Client: The target is the bacterial 3-oxoacyl-[acyl-carrier-protein] reductase FabG: MLYSMVKGAQNAFIKGLAKELAPSGIRANAVSPGAVKTDMMNRFTQEDITMLEEEIPLGRLASPEEVADVIWFLASKQSSYITGQILSVNGGWYC

The starting minibinder is: SPNINIVILEKPSEDGDEIVYEAILKDENGNVSYAESSSLKEALKELLEKFSDEELKRKIKDLIDEAFEKYKEAQ

Predicted structure:
Amino acid sequence: MLYSMVKGAQNAFIKGLAKELAPSGIRANAVSPGAVKTDMMNRFTQEDITMLEEEIPLGRLASPEEVADVIWFLASKQSSYITGQILSVNGGWYC
Amino acid sequence: SPNINIVILEKPSEDGDEIVYEAILKDENGNVSYAESSSLKEALKELLEKFSDEELKRKIKDLIDEAFEKYKEAQ
Repeated sequence: MLYSMVKGAQNAFIKGLAKELAPSGIRANAVSPGAVKTDMMNRFTQEDITMLEEEIPLGRLASPEEVADVIWFLASKQSSYITGQILSVNGGWYC
Repeated sequence: SPNINIVILEKPSEDGDEIVYEAILKDENGNVSYAESSSLKEALKELLEKFSDEELKRKIKDLIDEAFEKYKEAQ
């Protein structure tokens, strides 16, 4: 799967939305996952998956659970000082 | 004070041909709502329609509309 194509204008919108919502006690963040081990990946050969994993510094695809954990962290009080951020969850694939 | 959190997840469409946005909202009571669209603006609007608190829904809608006007849409 292609990595996230979060455009600069969409990044700016997410940041602006967070600034507008912050006085109301509302935080807004985004998650941009890289390559995730989903049912869609069942359509690729193991060789294709292996080649992709070699490009990823952590050496593997993310699990859906790892992405969900980030979403829930951003939705929780543990991230109470985080707003307006787009968090790439890509195993170091691209920075 | 209210603790409402919006998280936007970017993911591929079912066909893998485009990016879709899932807008996720956790309200002050811990309730979670979802909406999904190929348009970020539409995902957020659909999310708002799932609120039961009409006053809060109207306030958030106005803030979203103001944000889009200020930043002149995602290009």

Consultant: Every structure we discuss, and every gain, loss or tie, is computed rather than measured.

Client: What happens when the binder takes Glu10Asn and Lys59Arg?

Consultant: The pair is predicted to weaken binding greatly, so the starting design remains our template. Glu10, in the binder's first strand, makes a backbone hydrogen bond with target Val31 and another hydrogen bond with Ser32. Lys59, in the second helix, hydrogen-bonds to target Ser24. The variant has no reliable bound structure, so neither change can be singled out.

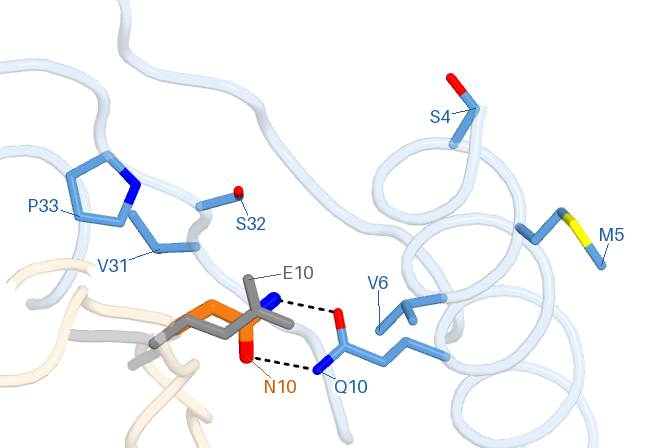
Glu10Asn near target Val31, Ser32 and Pro33, with the old side chain gray, the new one orange and the target's residues blue. Each close-up shows one of several predicted models, with close polar atoms joined by dashes; the discussion ignores those that don't recur across predictions.

Client: How about Lys26Glu with Ala67Leu?

Consultant: This variant scores below the template. Lys26, in the second strand, rests against target Ala75, whereas glutamate only grazes Ala75 and Trp72. In the second helix, leucine keeps Ala67's contacts with target Phe13 and Leu17 and adds Gly16. Binder Glu10 gains a salt bridge to target Lys7, but binder Val32 loses target Trp72 and binder Ile60 loses target Ile26. The bulkier leucine may shift the helix, though either change could be responsible.

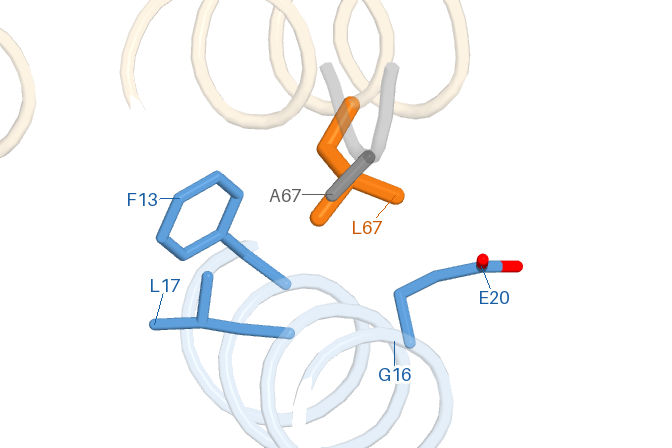
Ala67Leu beside target Phe13, Gly16, Leu17 and Glu20.

Client: What does Ile4Ala do on its own?

Consultant: It scores about level with the template and is not kept. In the first strand, alanine preserves both the packing against target Ile26 and the backbone hydrogen bond with Arg27, while binder Leu56 also settles against Ile26. Pairing between strands relies on the backbone, which may be why the larger side chain is dispensable.

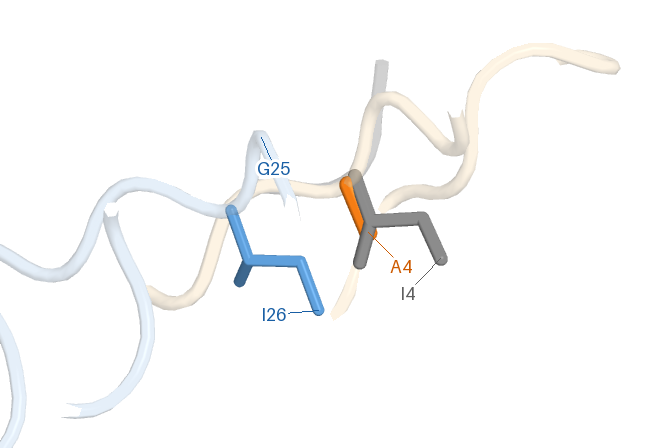
Ile4Ala next to target Gly25 and Ile26.

Client: And Pro2Val, Ile60Thr and Glu66Gly together?

Consultant: They are predicted to weaken binding. Position 2, in the binder's opening loop, skims the target with either residue. In the second helix, Ile60 lies against target Ile26, which the smaller, more polar threonine hardly reaches. Glycine removes Glu66's like-charge encounter with target Glu20, but it also tends to destabilize helices. Lost hydrophobic packing and a looser helix are both plausible costs.

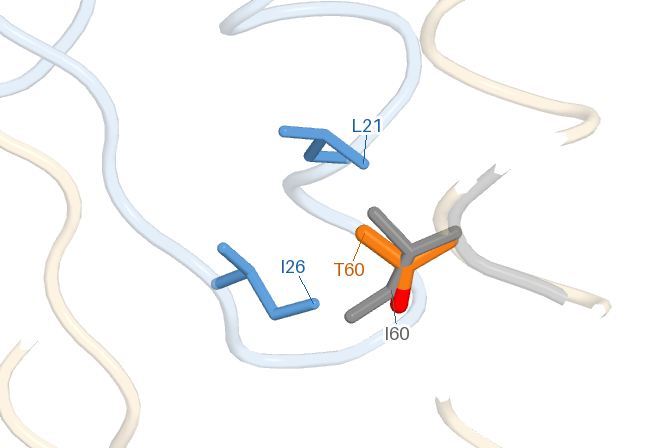
Ile60Thr with target Leu21 and Ile26.

Client: What comes of Ile4Asn, Leu40Ala and Lys59Gln?

Consultant: The variant falls far below the template, with no dependable placement on the target. In the template, Ile4 contacts target Ile26 and Arg27, Leu40 in the first helix contacts target Phe13, and Lys59 bonds to target Ser24. Two hydrophobic side chains and a charge disappear at once, so the cause stays open.

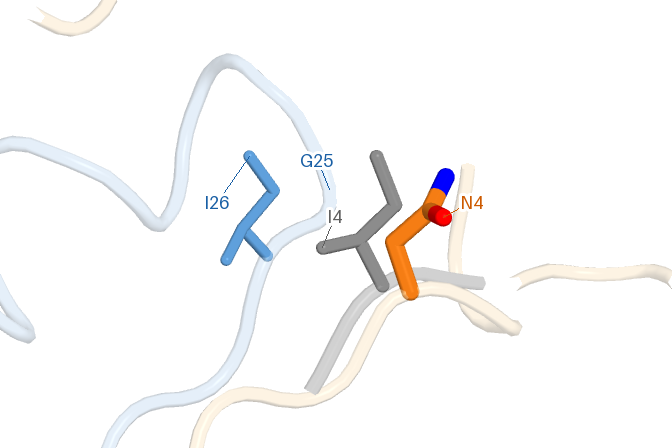
Ile4Asn alongside target Gly25 and Ile26.

Client: What about Phe68Leu alone?

Consultant: Weaker binding is predicted. Phe68, in the second helix, packs against target Phe13, and leucine does too. Since the contact survives, I infer that its quality matters: a broad aromatic ring probably fits against the target's ring better than a smaller, branched side chain.

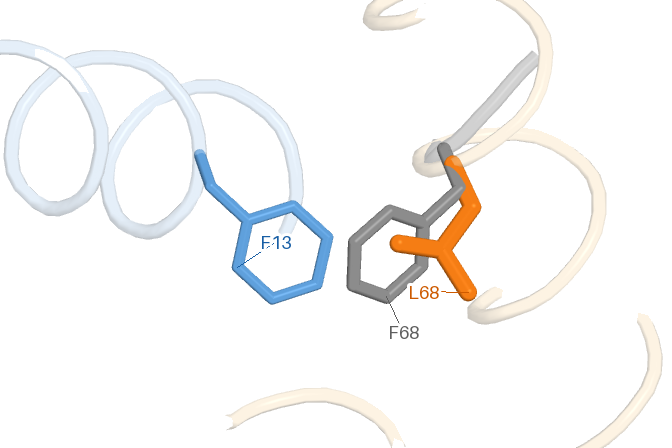
Phe68Leu against target Phe13.

Client: How do Ser13Pro, Leu63Met and Tyr71Thr fare?

Consultant: They score far below the template. Loop residue Ser13 brushes target Met40, and proline loses that touch. In the second helix, Leu63 sits on target Leu21, while methionine extends to Glu20 as well. Position 71 trades a faint contact with target Ala12 for faint ones with Ala9 and Phe13. Binder Glu10 and Glu14 gain contacts with target Lys7 and Met40, respectively, so the contacts offer no clear explanation for such a drop.

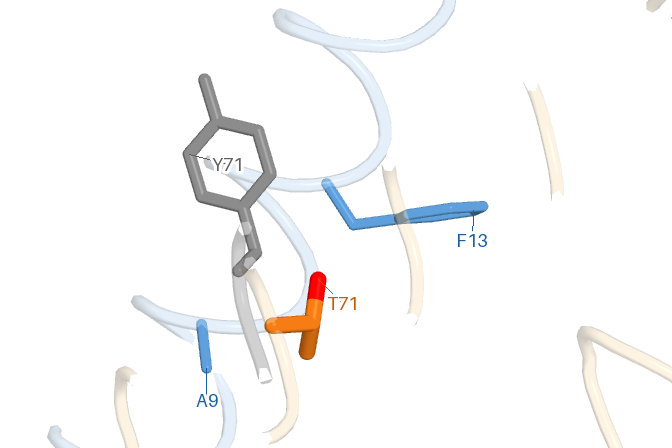
Tyr71Thr near target Ala9 and Phe13, with the old binder laid onto the new pose.

Client: What about Ser1His, Asn5Ala and Ile64Val?

Consultant: This set is predicted to strengthen binding, and it becomes the template. Position 1 has no stable target contact either way. In the first strand, alanine gives up Asn5's hydrogen bonds to target Arg27 and the Ala75 backbone but still packs on Ala75. In the second helix, Val64 nestles against target Leu17, which isoleucine only grazed. Binder Asp15 also gains a hydrogen bond to target Arg43 involving the backbone. A closer hydrophobic fit may outweigh the lost polar bonds, though the three changes share the credit.

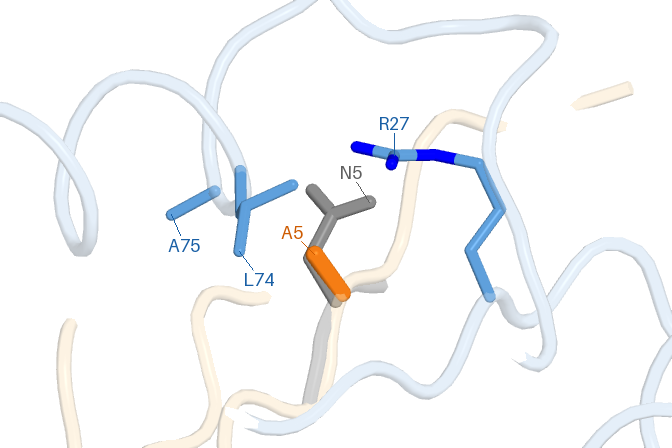
Asn5Ala with target Arg27, Leu74 and Ala75.

Client: How does Ile4Ala behave on this template?

Consultant: Here it scores above the template and is carried forward. Ala4 retains the contacts with target Ile26 and Arg27 and adds a backbone hydrogen bond with Gly25. A small side chain may let the strand pair further along the target. The same change was neutral earlier, so the benefit seems to depend on its surroundings, perhaps the neighboring Ala5.

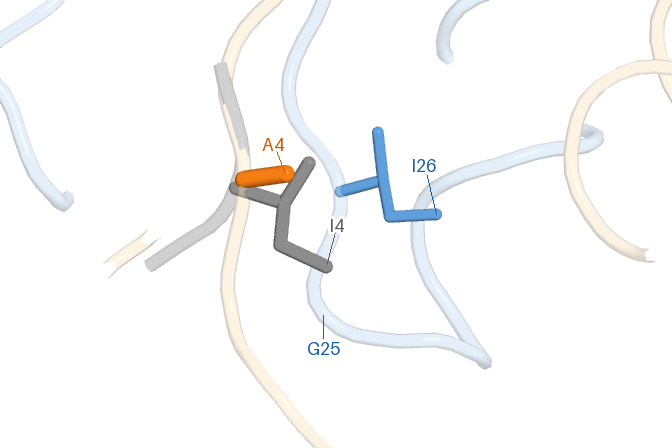
Ile4Ala beside target Gly25 and Ile26.

Client: And Phe68Leu in this setting?

Consultant: Again it is predicted to weaken binding. Leucine still meets target Phe13, and binder Asn3 picks up a contact with target Gly25. A loss on two different templates supports a preference for the aromatic ring.

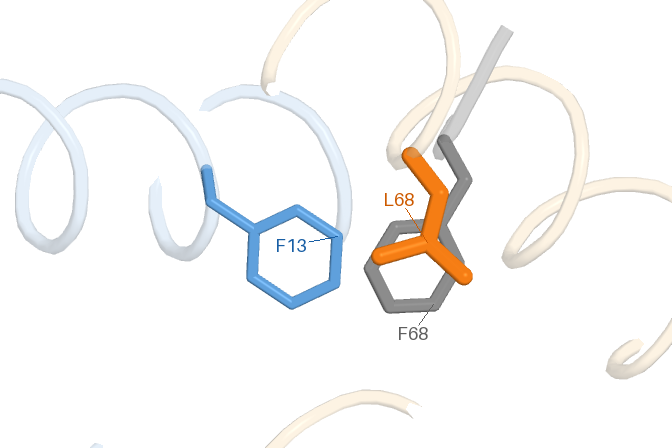
Phe68Leu next to target Phe13.

Client: What happens with Leu9Ile, Ile19Phe and Leu56Lys?

Consultant: A large weakening of binding is predicted. Leu9, in the first strand, touches target Val31, Pro33 and Ile71; isoleucine, which branches nearer the backbone, misses Val31. In the second strand, position 19 switches from target Tyr3 to Leu2. In the second helix, lysine loses Leu56's light touch on target Ile26. Binder Lys26 also leaves target Trp72. Poorer hydrophobic fit is a reasonable guess, but no single change is isolated.

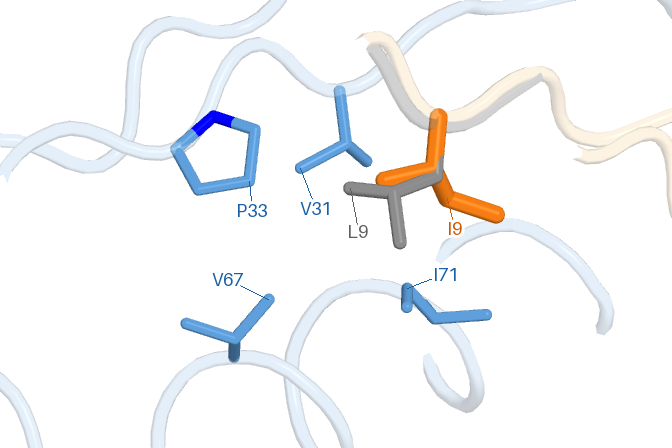
Leu9Ile among target Val31, Pro33, Val67 and Ile71.

Client: What do Glu69Arg and Lys72Glu do?

Consultant: Together they score above the template, and both are adopted. These positions lie in the second helix, and neither holds a lasting target contact before or after, so the contacts do not explain the gain. Rearranged charges might stabilize the helix, but that is conjecture.

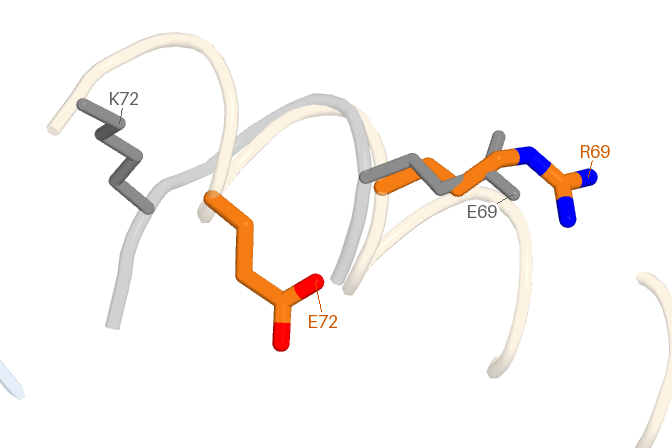
Glu69Arg and Lys72Glu, with no target residue close enough to be drawn.

Client: How about Asp15Ser, Glu66Arg and Phe68Leu?

Consultant: The combination scores below the template. In its loop, Ser15 keeps Asp15's hydrogen bond with target Arg43. Arg66 packs against target Glu20 and forms a salt bridge, where glutamate scarcely touched it. Leu68 still meets target Phe13, but binder Ala67 no longer does. Phe68Leu is unfavorable alone and could account for the loss, so the salt bridge's own value is unknown.

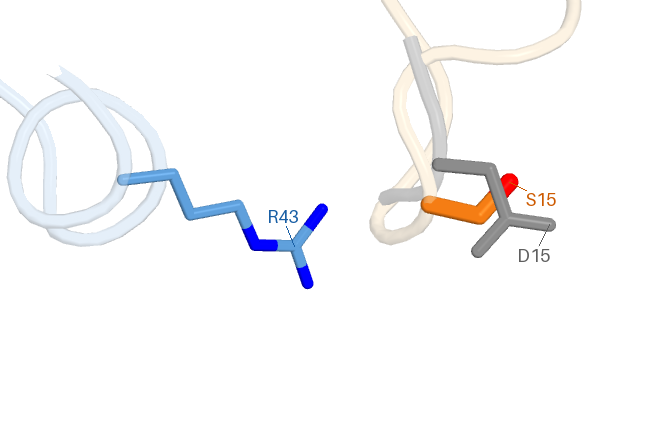
Asp15Ser near target Arg43.

Client: What does Glu28Trp do?

Consultant: It is predicted to weaken binding sharply. Glu28 sits in a binder loop without a persistent target contact, whereas tryptophan reaches target Ile26. Binder Ile6 also gains contact with Ile26, and binder Val32 replaces Lys26 against target Trp72. The bulky ring may disturb the loop or the way the binder sits, though the contacts alone do not explain so large a loss.

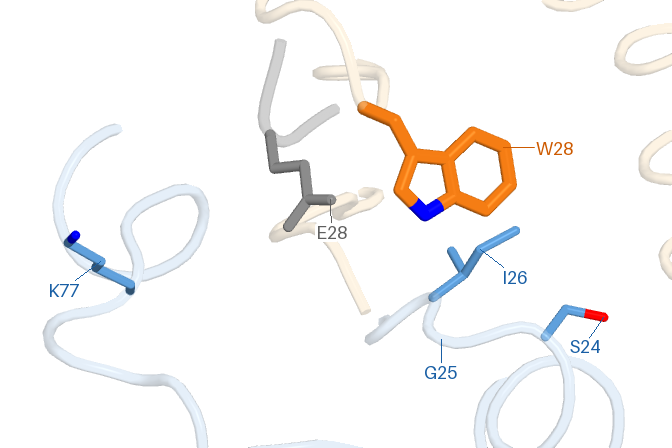
Glu28Trp with target Ser24, Gly25, Ile26 and Lys77.

Client: And Leu63Met by itself?

Consultant: That lands far below the template. As before, methionine keeps the contact with target Leu21 and extends to Glu20, and here binder Lys59 regains its hydrogen bond to target Ser24. Compact leucine probably fits this hydrophobic spot better than a longer, flexible chain. This change may also account for much of the drop when it accompanied Ser13Pro and Tyr71Thr.

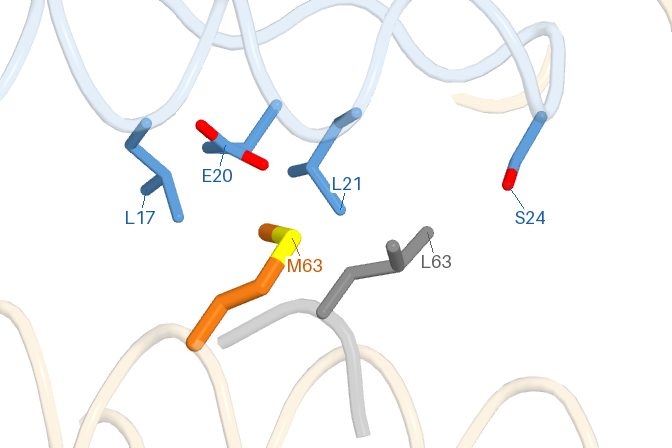
Leu63Met beside target Leu17, Glu20, Leu21 and Ser24.

Client: What about Glu28Asp?

Consultant: Predicted binding is essentially unchanged, and the template stands. Aspartate touches target Lys77, which glutamate did not steadily do, and binder Leu40 gains a contact with target Gln10. The loop seems to accept either acidic residue, in contrast to tryptophan.

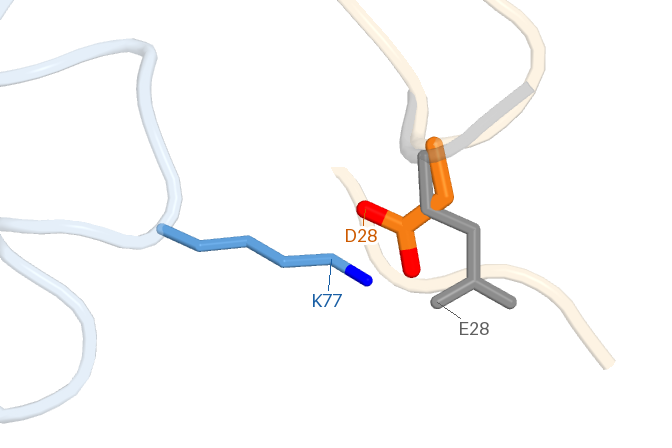
Glu28Asp next to target Lys77.

Client: Which design is best overall?

Consultant: The one carrying Ser1His, Ile4Ala, Asn5Ala, Ile64Val, Glu69Arg and Lys72Glu. It scores far above the starting design, and its interface is predicted with confidence. Its sequence is: HPNAAIVILEKPSEDGDEIVYEAILKDENGNVSYAESSSLKEALKELLEKFSDEELKRKIKDLVDEAFRKYEEAQ

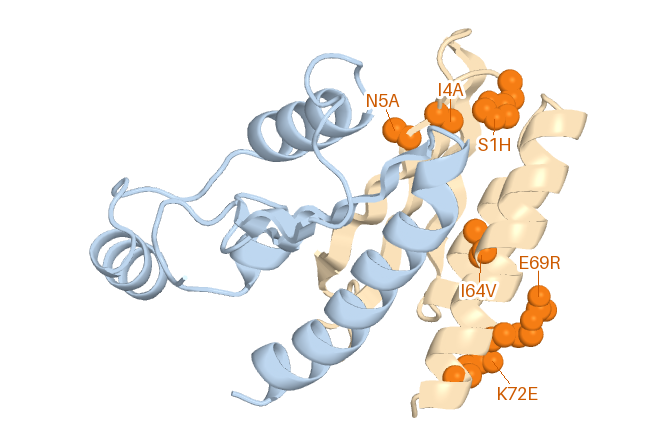
The final complex, with the target pale blue, the binder pale orange and the side chains that differ from the start as orange spheres.

Client: So what does this target want from a binder?

Consultant: The predictions favor a paired strand with hydrophobic packing on both sides. Binder residues 4, 6, 8 and 10 make backbone hydrogen bonds along target Gly25, Arg27, Asn29 and Val31. Alanines at 4 and 5 suit this strand in combination. Binder Val7 and Leu9 supply hydrophobic side chains to the patch around target Ile71, while Lys26 and Tyr34 meet target Trp72.

On the helical side, the predictions favor aromatic Phe68 against target Phe13, which binder Leu40, Leu44, Ala67 and Tyr71 also surround, and Leu63 against target Leu21. These two choices have the most direct support. The best design also puts Val64 on target Leu17, Ile60 on target Ile26 and Lys70 in a salt bridge with target Glu20, though their separate contributions are untested.

The clearest things to avoid are leucine at 68, methionine at 63 and tryptophan at 28. Changes at 9, 10, 40, 59, 60 and 67 call for caution, having scored lower only in combinations. Extra contacts often accompany weaker predicted binding here, so the predictions appear to favor a well-matched shape over simply reaching more of the target.